Student: The target is a pyridoxamine 5'-phosphate oxidase N-terminal domain-containing protein from the Terrabacteria group.

Target sequence: MPDMEQDEARTRFAAAPVARLATVDPEGRPHLVPVVFAVRGDEIVTAVDAKPKRSPRLRRLRNIAVRPAVCLLADAYDDDWDRLWWVRADGGARILPPDAPEDGDAAGYADAVGLLRAKYRRYRTEPPHGPVIVTTVLRWTGWRAAGGTG

Starting minibinder: QLSSRTIIRIIKKILKENPDLSDDEKSQVIALVYQKRRKFLARAAGSSASEDKAVSALEKLIEKVIRKVRRQSQ

Backbone model:
């Protein structure tokens, strides 16, 4: 199975409209949710939506606070299986609060929101108001069908 | 003051030099470095604004954090 080069993997991941964010709770159980996100270099940013009120969105934040190792996956399905690919980003996450002090994380938060607004039209009219998750990517692992030997 | 790109490059370089660390341990190192870096780098910058000194201070911080994470894994 051919390994996708790091730059290609990063580029394909960055262009994808949606990824899946995996976190692990304190008991070792997996948690997986779809996210929208932006990439700059080896950082992936995603925002927790302002909408809600319920503890399920807080689960990923609690998981990251206890165990910062995370994984994100983006993929493309096509009926022409020669066009299939996926990319996984493995890394460590941290949380930037929306009310961070000016001498703290406020600039990093604003930068992340700017990246998300550049990629998603919805965020240009309704910017996120909740925390931002920033993942520093340790490894990009990618696969695509067209390079196989088989 | 170091750019985010530079900080990440240095962290990843030092983590590659420590291949025995698990992904969990590497992720903890990243999180702790970002938590502690402002005070540590501000102390270094207060005596000089040189980028070389800021890089050296960051490297020392990362190695200190690695030692802490290794102790916590015992």
């Amino acid at each position: 199975m051919p390994d996708m080069e790091q730059d290609e993997a990063r580029t394909r991941f960055a262009a994808a409209p949606v990824a899946r964010l995996a976190t692990v709770d304190p008991e070792g159980r997996p948690h997986l949710v779809p996210v929208v996100f932006a990439v700059r270099g080896d950082e992936i940013v995603t925002a927790v939506d302002a909408k809600p009120k319920r503890s399920p969105r807080l689960r990923r934040l609690r998981n990251i606070a206890v165990r910062p190792a995370v994984c994100l996956l983006a993929d493309a399905y096509d009926d022409d299986w020669d066009r299939l690919w996926w990319v996984r980003a493995d890394g460590g996450a941290r949380i930037l609060p929306p009310d961070a002090p000016e001498d703290g994380d406020a600039a990093g938060y604003a930068d992340a929101v700017g990246l998300l607004r550049a990629k998603y039209r919805r965020y240009r009219t309704e910017p996120p108001h909740g925390p931002v998750i920033v993942t520093t990517v340790l490894r990009w692992t990618g696969w695509r069908a067209a390079g196989g030997t088989g | 003051q170091l750019s985010s790109r530079t900080i990440i490059r240095i962290i990843k370089k030092i983590l590659k030099e420590n291949p025995d660390l698990s992904d969990d341990e590497k992720s903890q190192v990243i999180a702790l470095v970002y938590q502690k870096r402002r005070k540590f780098l501000a102390r270094a910058a207060g005596s000089s604004a040189s980028e070389d000194k800021a890089v050296s201070a960051l490297e020392k911080l990362i190695e200190k954090v690695i030692r802490k994470v290794r102790r916590q894994s015992q």

Tutor: All structures and outcomes here are computed predictions, untested by experiment.

Student: What does L15→W/D24→E/K26→L/Y34→D do to the starting binder?

Tutor: Predicted affinity is far lower, so the start remains our reference. There, binder L15 in helix 1 grazes target L138, while D24, K26 and Y34 in helix 2 rest against target R67, L138 and R94, respectively. The mutant cannot be placed reliably, and no single mutation can be blamed.

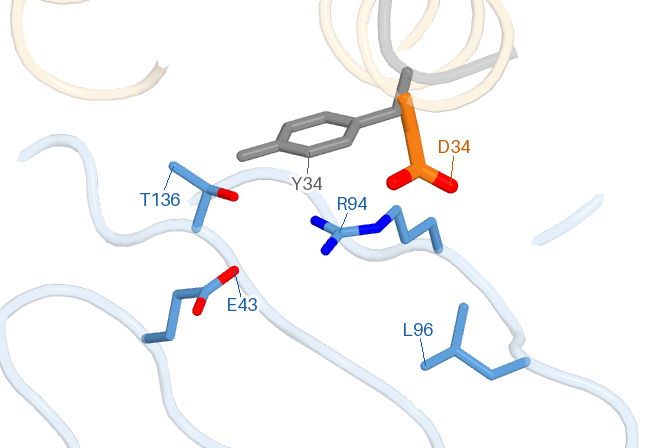
Y34→D overlaid on the reference pose, with the old side chain gray, the new one orange, and target E43, R94, L96 and T136 blue. Only one of the repeated predictions is pictured each time, with dashes for its possible hydrogen bonds; the text counts only contacts that most of the models share.

Student: How about L15→Y/Y34→W/R37→Q/R38→H?

Tutor: It also has much lower predicted affinity. Binder R38 normally forms a salt bridge with target D105 and hydrogen bonds to the backbone of target D103 and G104. Shorter, mostly neutral histidine may serve this acidic patch poorly, though the mutant's placement is too uncertain to tell.

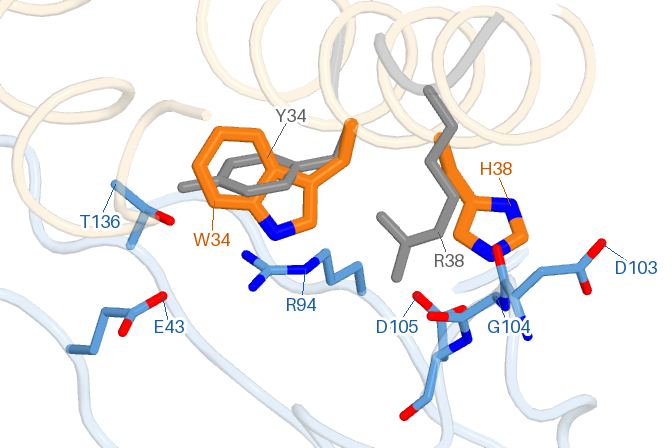
Y34→W/R38→H overlaid on the reference pose, with target R94, D103, G104 and D105.

Student: And K12→Y/D23→E/A31→V/R37→D?

Tutor: Predicted affinity falls steeply, with no dependable pose. In the reference, binder K12 pairs with target D42, bonds to the backbone of V137 and leans on L138. Tyrosine cannot supply that positive charge, and binder D37 might repel target D105.

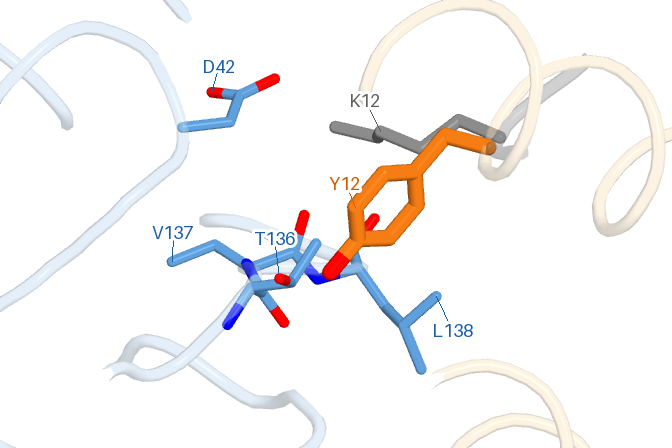
K12→Y overlaid on the reference pose, with target D42, V137 and L138.

Student: What happens with Q28→T/I30→A/A31→I/R38→E, all in helix 2?

Tutor: Predicted affinity is far lower. Binder Q28 and A31 originally sit against target P68, and binder I30 covers target T136 and L138. The new arrangement is unresolved, but less nonpolar coverage and a glutamate facing target D105 are both plausible costs.

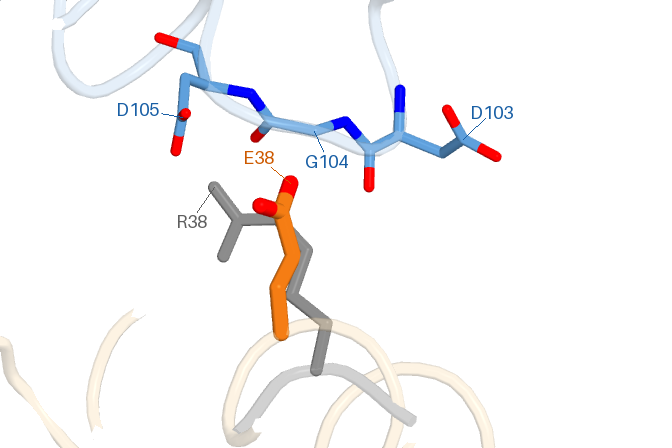
R38→E overlaid on the reference pose, with target D103, G104 and D105.

Student: What does D24→E do alone?

Tutor: Predicted affinity is about the same, so the mutation is not kept. Aspartate lies against target R67, whereas glutamate only brushes target R67, P68 and A69. With the charge preserved, the extra length seems to matter little.

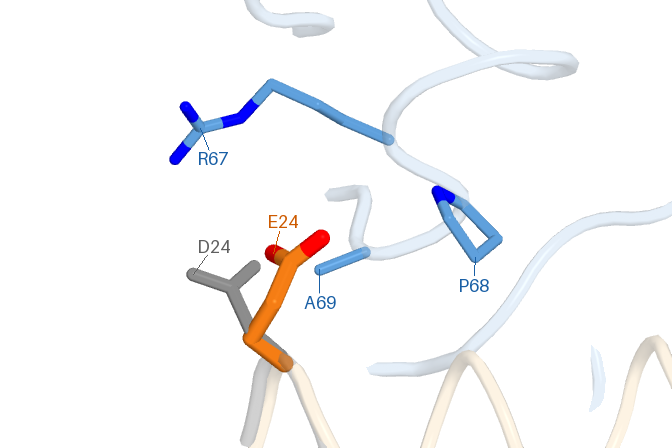
D24→E with target R67, P68 and A69.

Student: And Y34→K?

Tutor: This mutant has far lower predicted affinity. Like tyrosine, lysine lies against target R94, and it adds salt bridges to target E43 and D105. However, it brings a positive charge close to that arginine, and binder R38 loses its hydrogen bond to target G104. Repulsion and the missing ring may outweigh the new bridges.

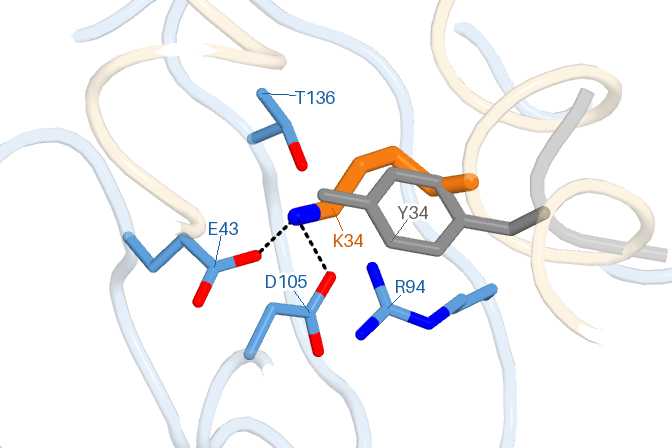
Y34→K with target E43, R94 and D105.

Student: How does I8→V/L15→P/D23→R/D24→E fare?

Tutor: Its predicted affinity is lower. Binder V8 keeps isoleucine's contact with target E43 but not T136, and binder R23 gives up aspartate's salt bridge to target R139. Proline does settle against target L138, but it may distort helix 1, where binder S4 and K12 both lose hydrogen bonds.

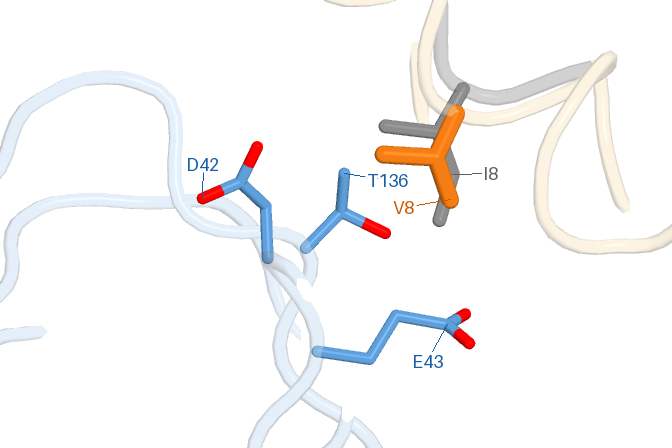
I8→V with target D42, E43 and T136.

Student: What about L15→N by itself?

Tutor: Predicted affinity drops sharply. Both residues only skim target L138, so direct contact explains little. Binder K12 does slip off target L138, and binder R38 loses its bond to target G104. Perhaps leucine supports the binder's helices in a way that polar asparagine cannot.

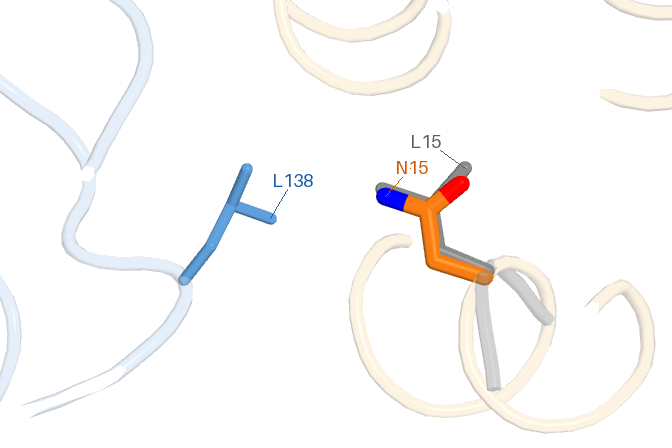
L15→N with target L138.

Student: And A31→D?

Tutor: Much lower predicted affinity follows, and the binder has no trustworthy placement. Alanine's methyl group fits against target P68. Aspartate probably puts too much charge and bulk beside that nonpolar ring, where it would have to shed water.

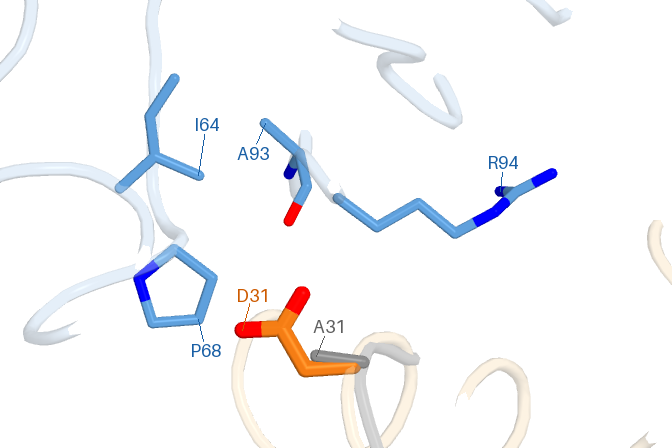
A31→D overlaid on the reference pose, with target I64, P68, A93 and R94.

Student: What comes of L15→N/D23→M/I30→M/R38→E?

Tutor: Predicted affinity is again far lower, with no clear pose. The mutant removes the charges that pair with target R139 and D105 and reshapes the side chain covering target T136 and L138. It also includes L15→N, which is costly alone, so we learn little about either methionine.

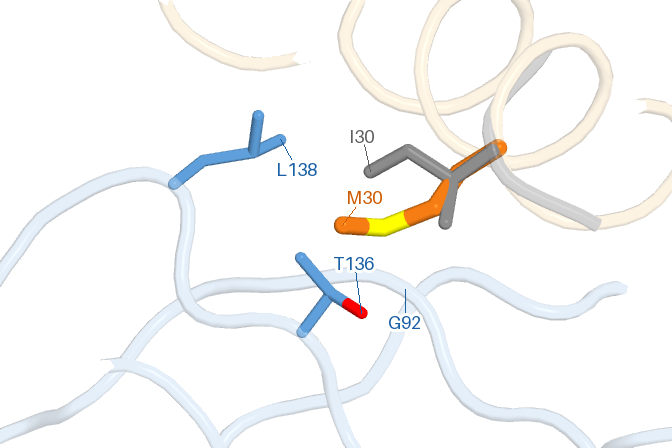
I30→M overlaid on the reference pose, with target G92, T136 and L138.

Student: How about S4→Y/K12→L/A31→F/R38→Q?

Tutor: It gives a large fall in predicted affinity. Binder S4 normally hydrogen bonds to target E43. Rings replacing small S4 and A31 could crowd the interface, while neutral replacements cannot keep the salt bridges to target D42 and D105. Without a reliable pose, these remain inferences.

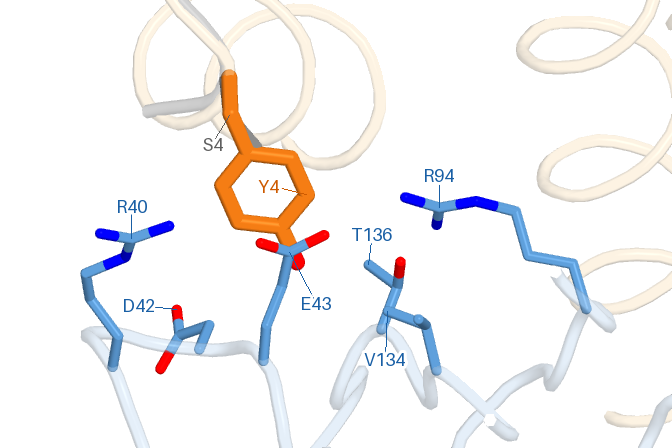
S4→Y overlaid on the reference pose, with target R40, D42 and E43.

Student: What does D23→W do?

Tutor: Predicted affinity is essentially unchanged, and the reference stays. The salt bridge to target R139 disappears, but tryptophan lies against target A69, V70 and D90 and bonds to the backbone of G91. The new contacts appear to offset the lost one.

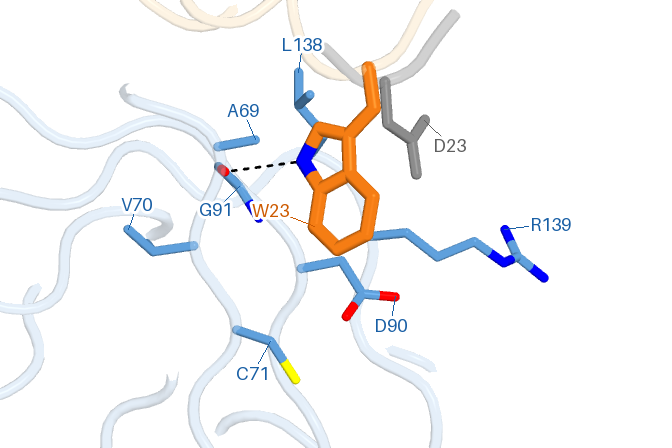
D23→W with target A69, V70, D90, G91 and R139.

Student: And I8→N?

Tutor: Predicted affinity is higher, and this mutant becomes the reference. Isoleucine simply rests against target E43 and T136, whereas asparagine hydrogen bonds to both while staying snug against T136. An amide seems a better partner for the carboxylate and hydroxyl on these strands. Elsewhere, binder R37 gains a salt bridge to target D105.

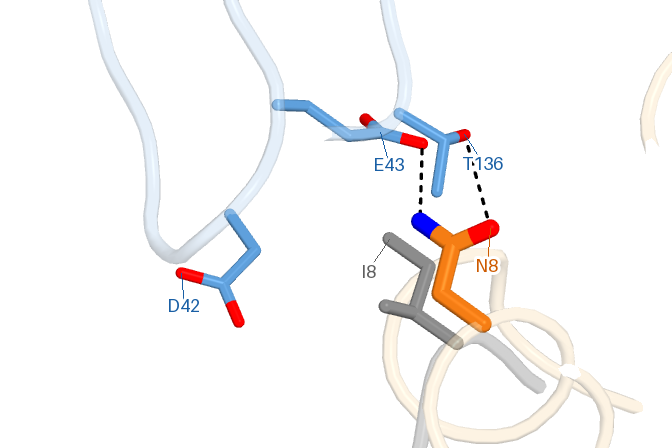
I8→N with target D42, E43 and T136.

Student: On that reference, what does I30→P/A31→R/Y34→I/R37→S do?

Tutor: It makes predicted affinity far lower. Binder R31 reaches the backbone of target I64 and A65, but position 30 loses target L138 and position 37 loses target D105. Binder S4, N8 and K12 also lose hydrogen bonds. Proline may bend helix 2 and shift the interface, though its effect is not isolated.

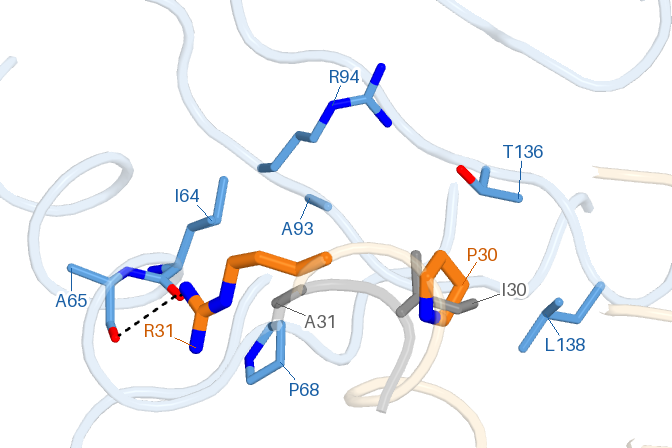
I30→P/A31→R with target I64, A65, P68, T136 and L138.

Student: What about R5→Q/D24→E/S27→A/Y34→F?

Tutor: Predicted affinity is higher, so these mutations join N8 in the new reference. Binder R5 has no stable target contact, while Q5 hydrogen bonds to target E43. Binder E24 bridges to target R67, as D24 does in the outgoing reference. Binder A27 stays against target P68 and A69 without serine's bond to the backbone of G91, and binder F34 keeps a ring on target R94. The new hydrogen bond may help, but the gain belongs to the whole set.

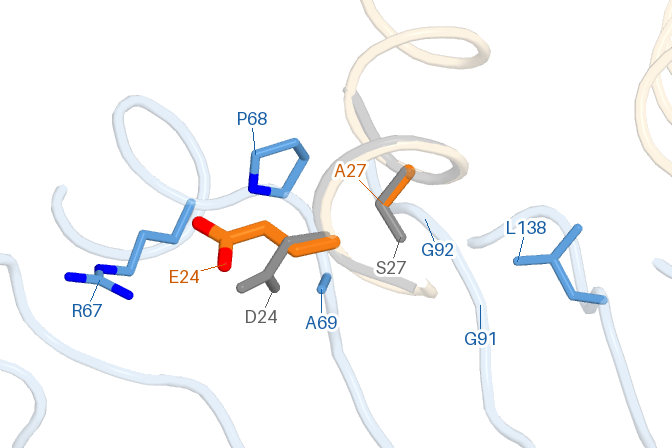
D24→E/S27→A with target R67, P68, A69 and G91.

Student: How does L15→G/E24→Q/F34→L/R37→K compare with that?

Tutor: Its predicted affinity is much lower, and its pose is uncertain. Glutamine cannot keep the salt bridge to target R67, leucine offers target R94 no ring, and glycine may loosen helix 1. Lysine could still pair with target D105, but the effects cannot be separated.

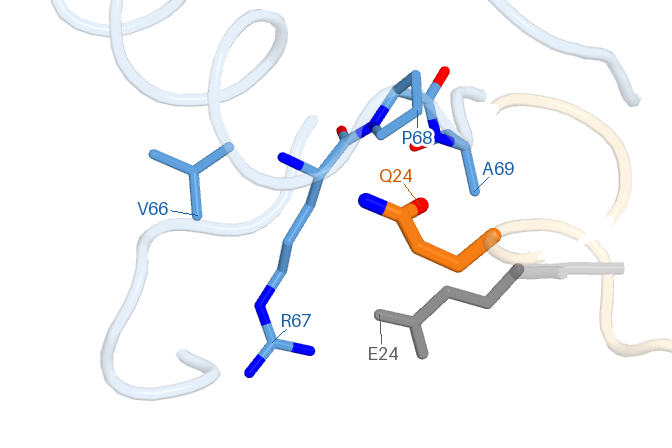
E24→Q overlaid on the reference pose, with target V66, R67, P68 and A69.

Student: And D23→N/A27→F/F34→M/R37→L?

Tutor: Predicted affinity is far lower here too, with no credible placement. Phenylalanine may be too large for the space binder A27 occupies beside target P68 and A69. The charged partners of target R139 and D105 also go, along with the ring on target R94.

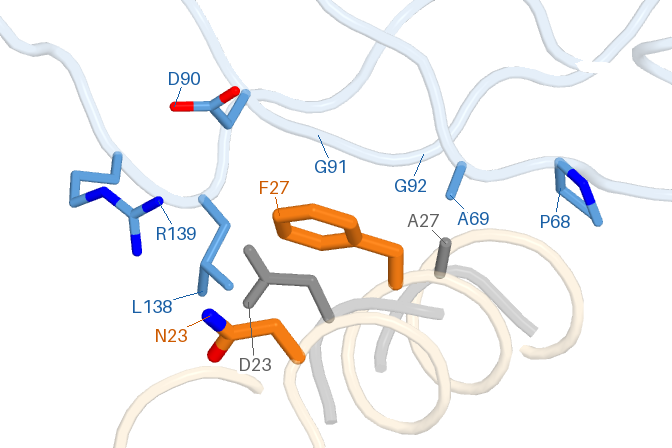
D23→N/A27→F with target P68, A69, G91 and R139.

Student: What does E24→D do?

Tutor: Predicted affinity holds about level, so E24 stays. Either acid forms a salt bridge with target R67. This suggests that D24→E contributes little to the earlier gain.

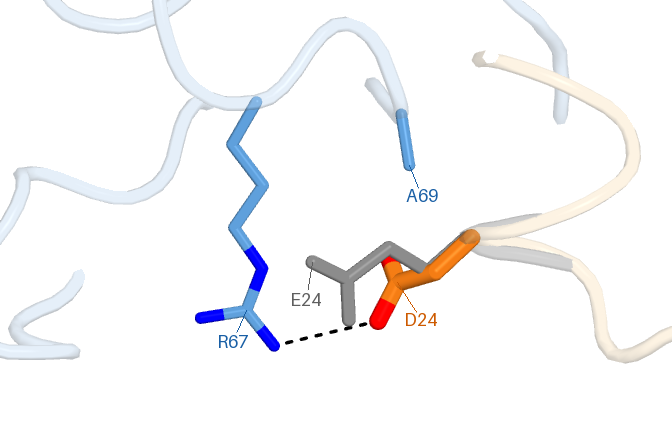
E24→D with target R67 and A69.

Student: Which design is best overall?

Tutor: The current reference, carrying R5→Q/I8→N/D24→E/S27→A/Y34→F. Its predicted affinity is far higher than the start's, and its interface is modelled with confidence.

Final sequence: QLSSQTINRIIKKILKENPDLSDEEKAQVIALVFQKRRKFLARAAGSSASEDKAVSALEKLIEKVIRKVRRQSQ

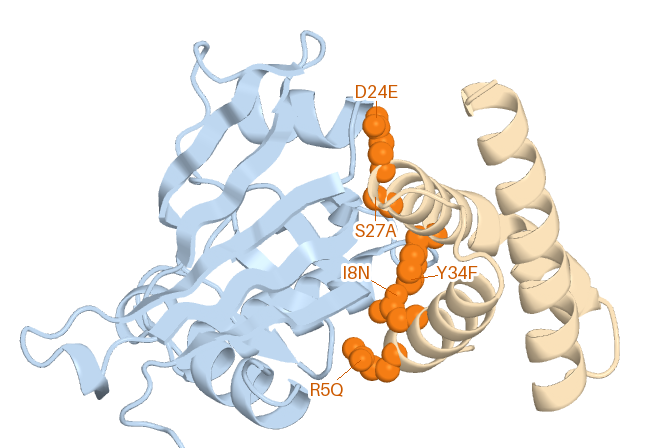
The final complex, with the target pale blue, the binder pale orange and the side chains that differ from the start as orange spheres.

Student: So what does this target want from a binder?

Tutor: On helix 1, the predictions favor neutral hydrogen-bonding side chains at binder positions 4, 5 and 8 around target E43. N8, which also bonds to target T136, is the only gain traced to a single mutation. The favored design keeps K12 for target D42, and L15 despite its slight contact.

On helix 2, they favor small residues at 27 and 31 against target P68, isoleucine at 30 over target T136 and L138, and a ring such as phenylalanine's at 34 on target R94. Charges flank this patch: either acid at 24 for target R67, and arginines at 37 and 38 for target D105. Position 23 accepts aspartate or tryptophan.

The clearest things to avoid are asparagine at 15, aspartate at 31 and lysine at 34, each of which sharply lowers predicted affinity alone. Prolines within the helices, bulky residues at 27 or 31, and replacements for K12 or R38 also look unfavorable, though they appear only alongside other mutations.